# Mutating a minibinder against a GreA/GreB-domain protein

The target is a Dermacoccus protein containing a transcription elongation factor GreA/GreB C-terminal domain: MSTQDIDKETLKADLVKHLKEQADANSEAVALESHEAQATGTDEVDVDDISHEDEAGDLHAMYQETDDRQQELITTAENLDVSAKETVEPGAVVSFGDEVYLVGVAVSEFESQGRSFSGISTDAPIYNGISGKRAGDTFDLNDATQTITSVQ

The starting minibinder has 70 residues: SKKILFKIFRFLMKLAYRIYKLLKKFIKYYFKENGKNSIYEWFIEIILDDLFLKMQKQIVKRYKEMLKNQ

Computed backbone of the complex, before any changes:
């Protein structure tokens, strides 16, 4: 409920750290895949041959897709202008429904300053309903009227 | 035996990815067919992304542990 103690530069730094930590797992998996494939000679065709090359290709595509997504999130977070805002726009911190959101990056719950935050990207459906609004403004969410309690 | 463990690692990683993609497709289909606002669909998809990254991490961790015990 109290949003008066949020340091937005710390929030941004904690978000970037969170996103980078999420990226570590994929980077480790890629490194393991490359190293172990060379070390074990599993560039060879298996007895179940028809699907073997497709499996390696599927994993490569997965690793690349995951890396692309994480790098895009990190870059977007690093470029957020988190100066004080009165309207809902990228870099704003907006509250409604007992939740606190950072606008600009699509991210699930992360911790900062002893609290939980979530991220809403500008391409999120909810952003279309709140963009440009101020504290005290209302919007509809699933047949219920919501009130924006704060914008920072 | 190391070759077998690596094949298991690839299998688990592929399986996790395929389940993740299937769940995302199912969620999109479900919300489209039920005519609901896409806000819950969007949040569920973000949560699925997070869960996949966590599963990826666990698969890597378990593989490394099994290599040490070999």

The site spans an acidic helical surface, including target E28, E33, E36, E55, D58 and E65, and a more hydrophobic patch around target V107, P125, I126 and L141. The binder's first helix presents basic and nonpolar side chains to the acidic surface. Its second helix begins at the hydrophobic patch and continues along the target helix bearing Q22 through E36.

All structures and binding effects here are model predictions, not experimental findings. Each mutant is built on and compared with the reference, the best design so far.

## 1. F6→Y + R10→K

Predicted affinity decreases. In the first helix, R10 forms a salt bridge with target E33, while the shorter K10 keeps only the packing against target L59. Y6 gains a hydrogen bond to the backbone of target E33 but leaves target A37 and T42. Either loss could contribute, and the starting design remains the reference.

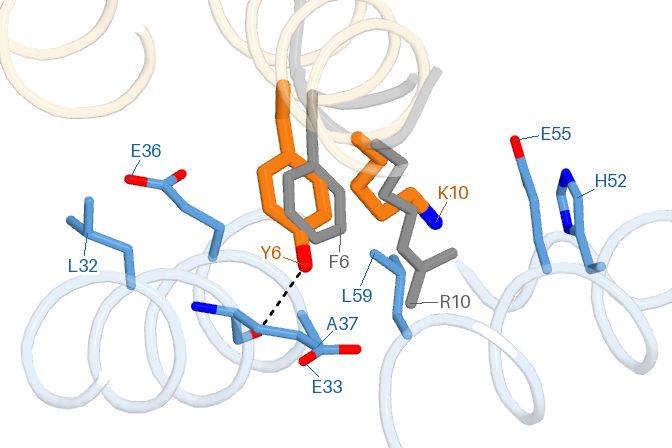
F6→Y + R10→K, with old side chains in gray, new ones in orange, and target residues including E33, E36 and L59 in blue. Throughout, dashed lines are the polar contacts of just the one model drawn; the text follows the consensus of the predictions, so the two can differ.

## 2. W42→N + I47→E

This mutant ranks higher and becomes the reference. Early in the second helix, W42 lies against target A106, I120, A124 and P125, of which N42 retains only A124. I47 has no stable partner, and E47 just grazes target S108. Binder I39 and F43 gain packing with target Y101 and S118, respectively, so removing the bulky indole may let its neighbours settle, although neither mutation is tested alone.

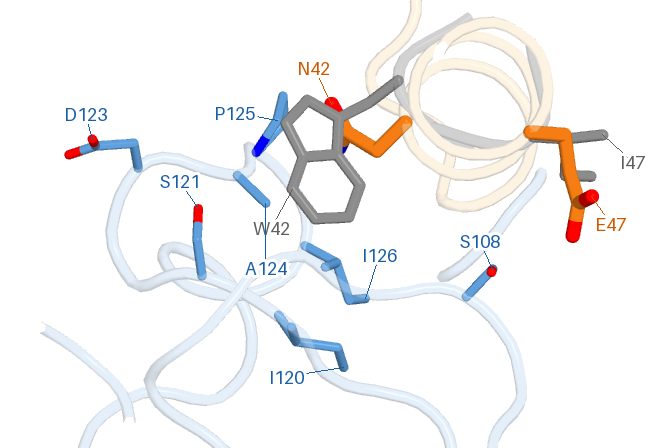
W42→N + I47→E beside target S108, I120, A124 and P125.

## 3. K3→N + K64→G

By the model, this mutant is far less likely to bind, and it cannot be placed reliably on the target. In the reference, K3 touches target T40, and K64, late in the second helix, pairs with target E28. The mutations remove positive charge facing an acidic surface, and glycine may also destabilize the helix.

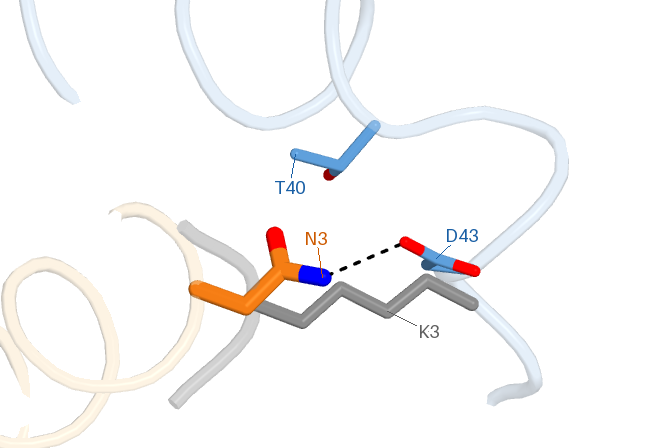
K3→N near target T40 and D43.

## 4. N42→D + L53→H

Predicted affinity is much lower. Both second-helix positions keep their partners, target A124 for residue 42 and target Q22 for residue 53, so local contacts explain little. The first helix gains some contacts and loses others, including the salt bridge from K14 to target D58 and the packing of M13 against target M62.

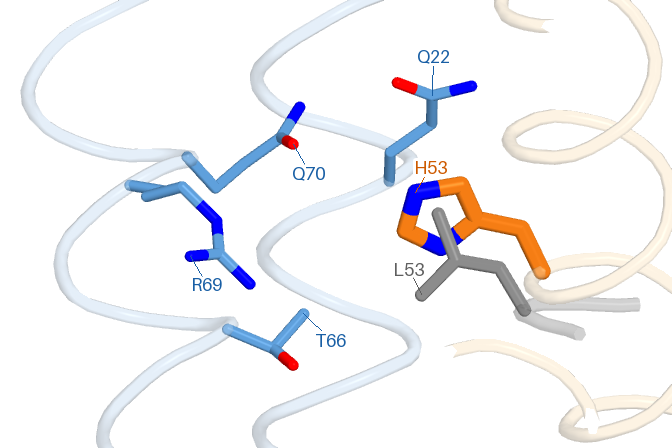
L53→H among target Q22, T66, R69 and Q70.

## 5. R10→E + Y63→L

The pair ranks far lower, with no dependable bound structure. In the reference, R10 forms salt bridges with target E33 and E44 and a hydrogen bond to the backbone of target T42. Glutamate would probably be repelled there. Leucine, meanwhile, cannot make the hydrogen bond that binder Y63 donates to target E36.

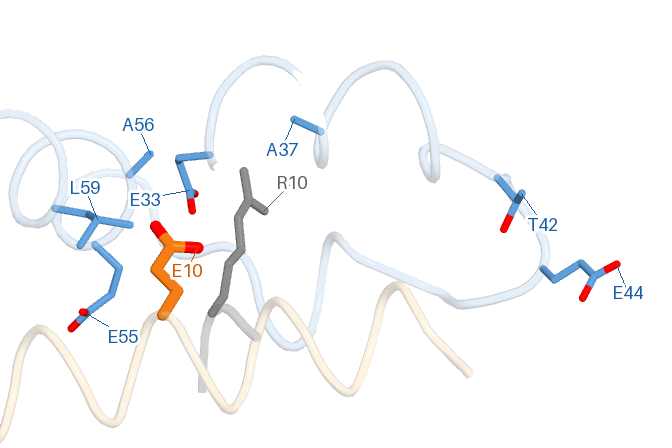
R10→E with target E33, T42, E44 and L59.

## 6. K14→Y + N37→V

Predicted affinity is lower than the reference's. Y14 still rests against target E55 and D58, but its neutral ring cannot replace the lysine's salt bridges to them. In the binder's connecting loop, residue 37 moves from target P125 to I126. Lost charge pairing is a plausible cause, though binder M13 and Q56 also lose packing.

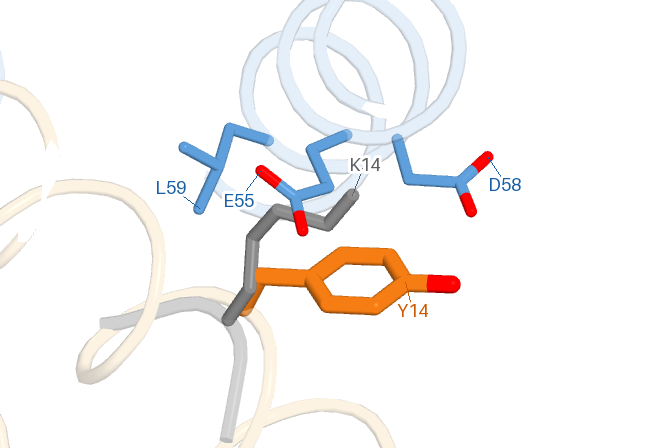
K14→Y beside target E55, D58 and L59.

## 7. F6→Y + R18→K

Predicted affinity decreases sharply. Y6 keeps the phenylalanine's partners, reaches target T40 and hydrogen bonds to target E33. R18 only brushes target D58, and K18 has no lasting contact. Binder M13 loses target L59, but these modest shifts do not account for so large a drop. Both mutants carrying Y6 rank lower, which hints at a preference for phenylalanine without isolating it.

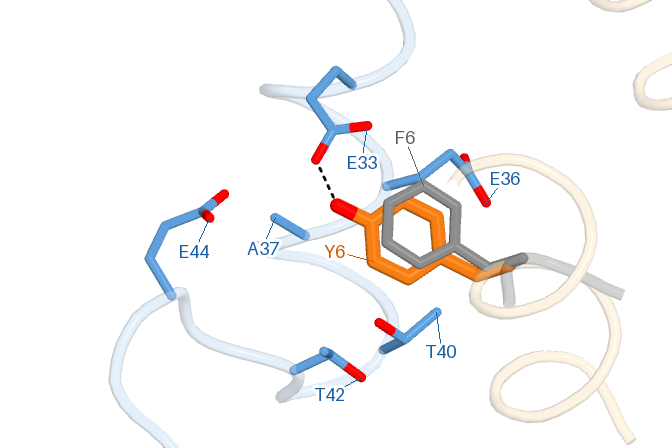
F6→Y among target E33, E36, A37, T40 and T42.

## 8. Y17→R + Y40→I

The model finds this mutant much less likely to bind. R17 stays against target M62 and turns the tyrosine's hydrogen bond with target E65 into a salt bridge. I40, like Y40, touches target N142. However, binder M13, a helical turn from residue 17, loses target L59 and Y63. The aromatic ring may support nonpolar packing that an added charge pair cannot make up for.

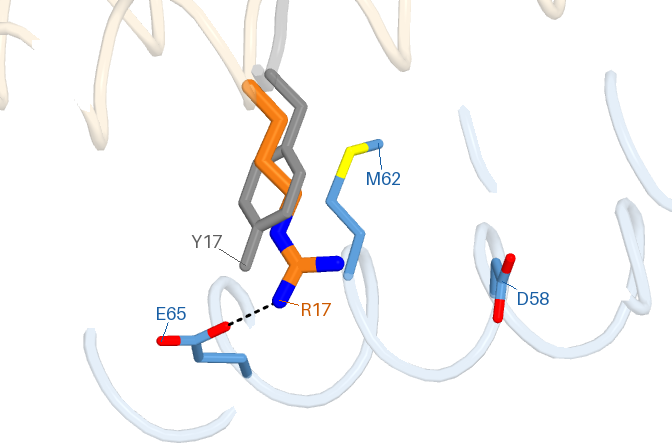
Y17→R near target D58, M62 and E65.

## 9. L53→F + K64→E

This combination ranks far below the reference. The larger F53 reaches beyond target Q22 to T66 and Q70, while nearby binder D49 loses its packing against target R69. E64 gives up the salt bridge to target E28 and brings a like charge near it. Crowding and repulsion are both reasonable explanations.

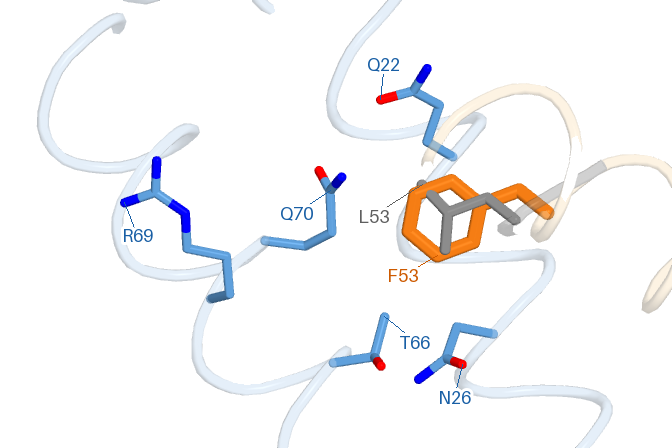
L53→F with target Q22, T66, R69 and Q70.

## 10. F9→V + L53→M

Predicted affinity decreases greatly, and the model settles on no convincing complex. In the reference, F9 lies against target L32 and L53 against target Q22. Valine is shorter than phenylalanine and less suited to a helix, and methionine is more flexible than leucine. Side-chain shape may therefore matter at one or both positions, beyond hydrophobicity alone.

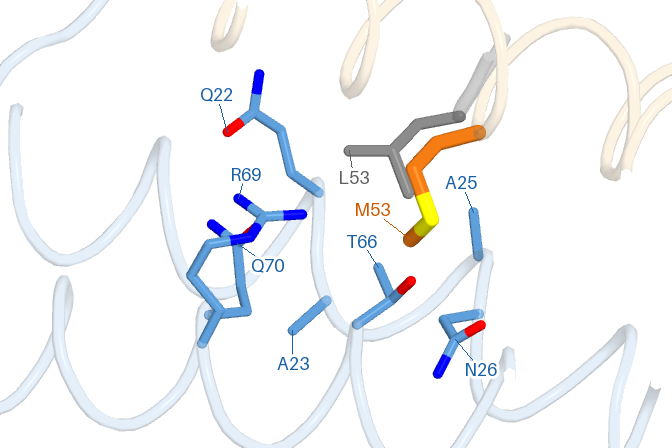
L53→M near target Q22, A25, N26 and T66.

## 11. I4→E + S38→P

Predicted affinity increases, and both mutations carry forward. At the start of the second helix, S38 only skims target N142, whereas P38 nestles against target P125, I126 and L141. Proline is well tolerated at a helix start, and its nonpolar ring suits this patch. Residue 4 has no stable target contact before or after, so the proline is the likelier contributor, though it is not tested alone. Binder N37 also gains a hydrogen bond to target N142.

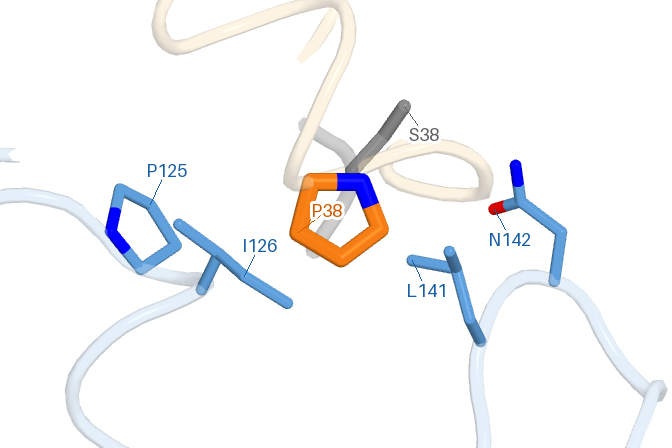
S38→P beside target P125, I126, L141 and N142.

## 12. L53→F + Y63→W

The mutant ranks much lower. W63 preserves packing with target L32 and E36 but loses the tyrosine's hydrogen bond to E36. F53 again extends to target T66 and Q70, and binder D49 again loses packing with target R69. The repeat of this pattern from mutant 9 suggests that a ring at position 53 disturbs its neighbours.

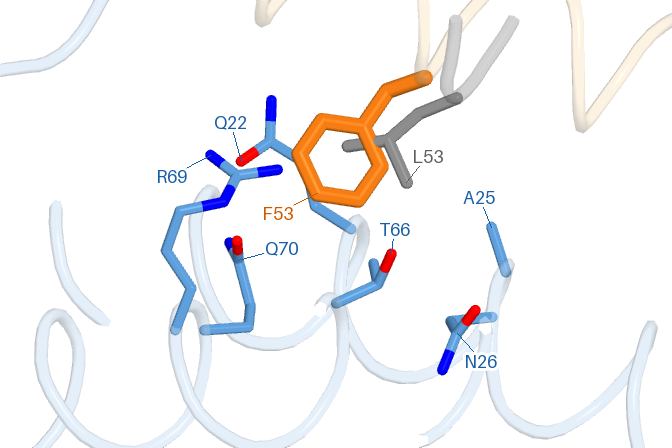
L53→F among target Q22, A25, T66, R69 and Q70.

## 13. K36→P + F43→K

Predicted affinity is essentially unchanged, and the reference stays. F43 lies against target Y101, S118 and G119, while K43 finds no consistent partner. In the loop, P36 gives up a marginal contact with target N142. The aromatic packing at position 43 appears dispensable, unless the loop mutation offsets its loss.

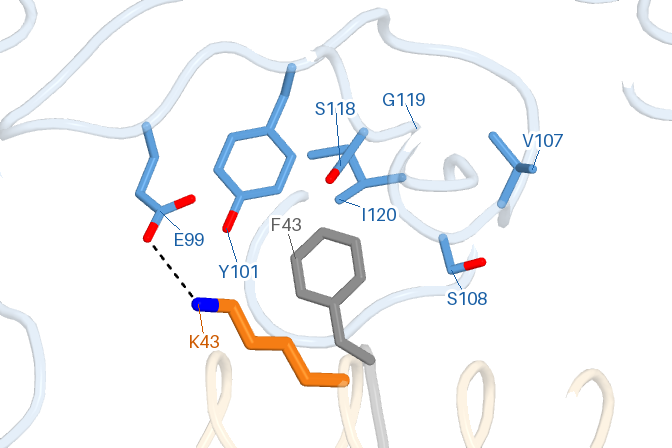
F43→K near target Y101, S118 and G119.

## 14. N37→D + I46→N

By the model, this mutant is more likely to bind, and it becomes the reference. In the second helix, N46 retains the isoleucine's packing with target A106, V107 and S108 and adds hydrogen bonds to the backbone of target V107 and G119. Binder N42 now bonds to the G119 backbone too, while D37 holds target N142 through a backbone hydrogen bond. Amide side chains plausibly satisfy exposed backbone groups on these strands, although D37 may share the credit.

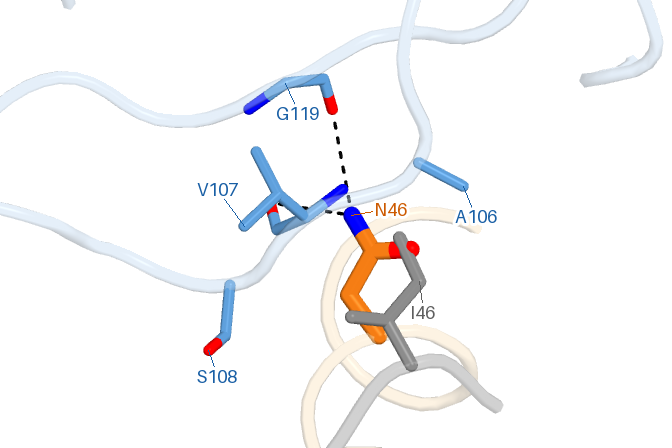
I46→N with target A106, V107, S108 and G119.

## 15. V60→I + Y63→N

Predicted affinity is far lower. Late in the second helix, N63 loses the tyrosine's packing with target L32 and E36, along with the hydrogen bond to E36. I60 keeps target A29 but trades target E28 for target Y63. Binder K2 also loses its salt bridge to target E36, and F6 leaves target E33, suggesting that the two helices support each other at this end.

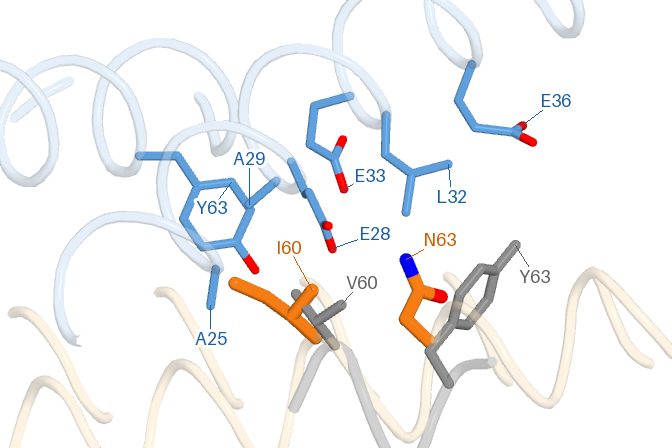
V60→I + Y63→N beside target E28, A29, L32, E36 and Y63.

## 16. K2→H + V60→K

This pair ranks lower. Near the binder's N-terminus, H2 makes a hydrogen bond to target E36 in place of the lysine's salt bridge. K60 keeps the valine's partners, reaches target L32 and forms a salt bridge with target E28. Yet binder M13 separates from target L59, M62 and Y63, a loss of nonpolar packing that may outweigh the new charge pair.

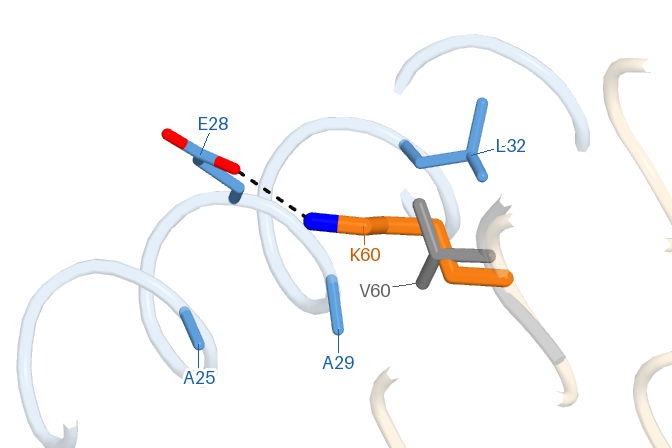
V60→K near target A25, E28, A29 and L32.

## 17. F9→L + V60→A

Predicted affinity decreases steeply. L9 no longer holds target L32 as F9 does, and A60 retains target A29 but loses E28. Binder K2 comes away from target E36 and T40, and F6 from target E33. The smaller side chains probably leave this end of the interface underfilled.

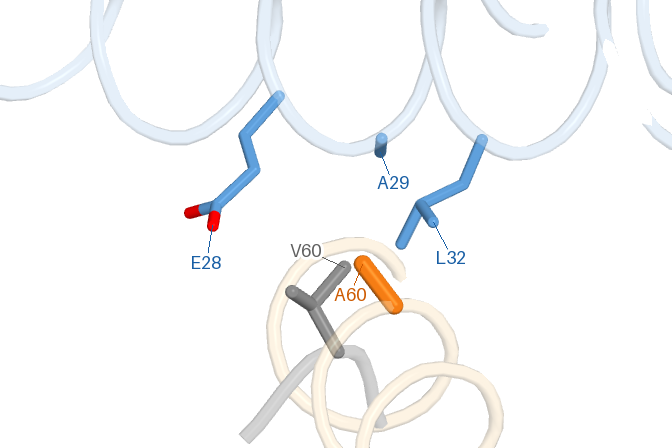
V60→A beside target E28, A29 and L32.

## 18. P38→F + Y63→N

The model rates this mutant far less likely to bind and gives it no trustworthy placement. Phenylalanine may be too bulky where P38 meets target P125, I126 and L141. N63 removes the ring and hydroxyl that engage target L32 and E36, as in mutant 15, so either mutation could be responsible.

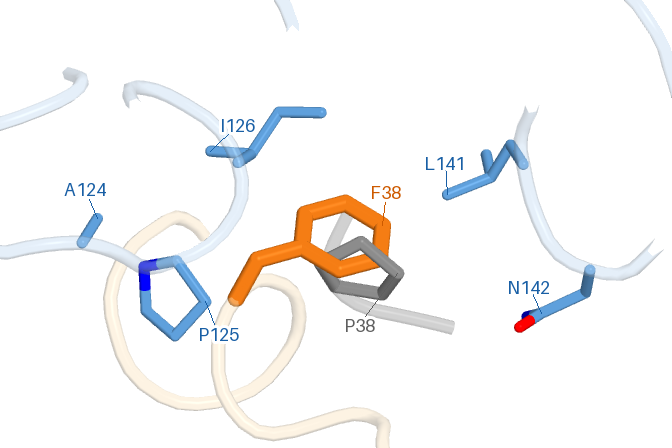
P38→F, with the mutant laid onto the reference's pose, near target P125, I126, L141 and N142.

## The resulting design

Mutant 14 is the best overall, carrying I4→E + N37→D + S38→P + W42→N + I46→N + I47→E. It ranks far higher than the starting design, and its interface is predicted with confidence.

Its sequence is: SKKELFKIFRFLMKLAYRIYKLLKKFIKYYFKENGKDPIYENFIENELDDLFLKMQKQIVKRYKEMLKNQ

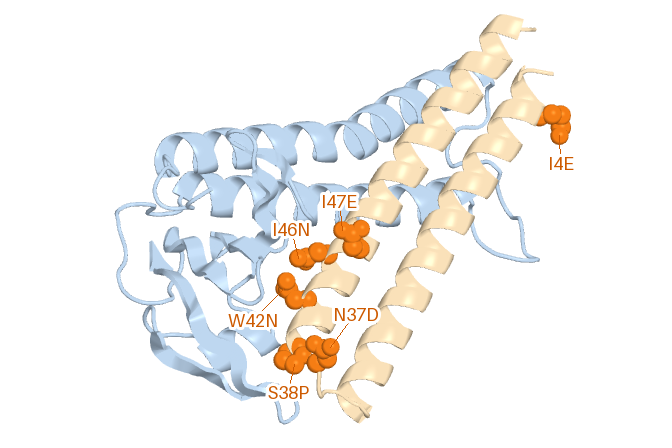
The whole final complex, with the target in pale blue, the binder in pale orange and side chains that differ from the start as orange spheres.

## What this target wants from a binder

Along the acidic helices, the predictions favor positive side chains: binder K2 at target E36, R10 at target E33, K14 at target E55 and D58, and K64 at target E28. Between these they favor closely fitted nonpolar residues, with binder F6 and F9 around target L32 to A37, M13 against target L59, M62 and Y63, L53 at target Q22, and V60 at target A29. Tyrosines at binder positions 17 and 63 combine packing with hydrogen bonds to target E65 and E36, respectively.

Every predicted gain includes a mutation in the early part of the second helix. There the model favors a compact proline at binder position 38, against target P125, I126 and L141, and asparagines at binder positions 42 and 46 that bond to the strands' backbone. Large aromatics at binder positions 42 and 43 seem unnecessary.

Since the mutations come in pairs, these preferences are inferences. On that basis, the predictions argue against removing or reversing the binder's paired positive charges, replacing its Y63, shrinking F9, or reshaping L53 and V60. They also disfavor new salt bridges that come at the expense of the packing around binder M13.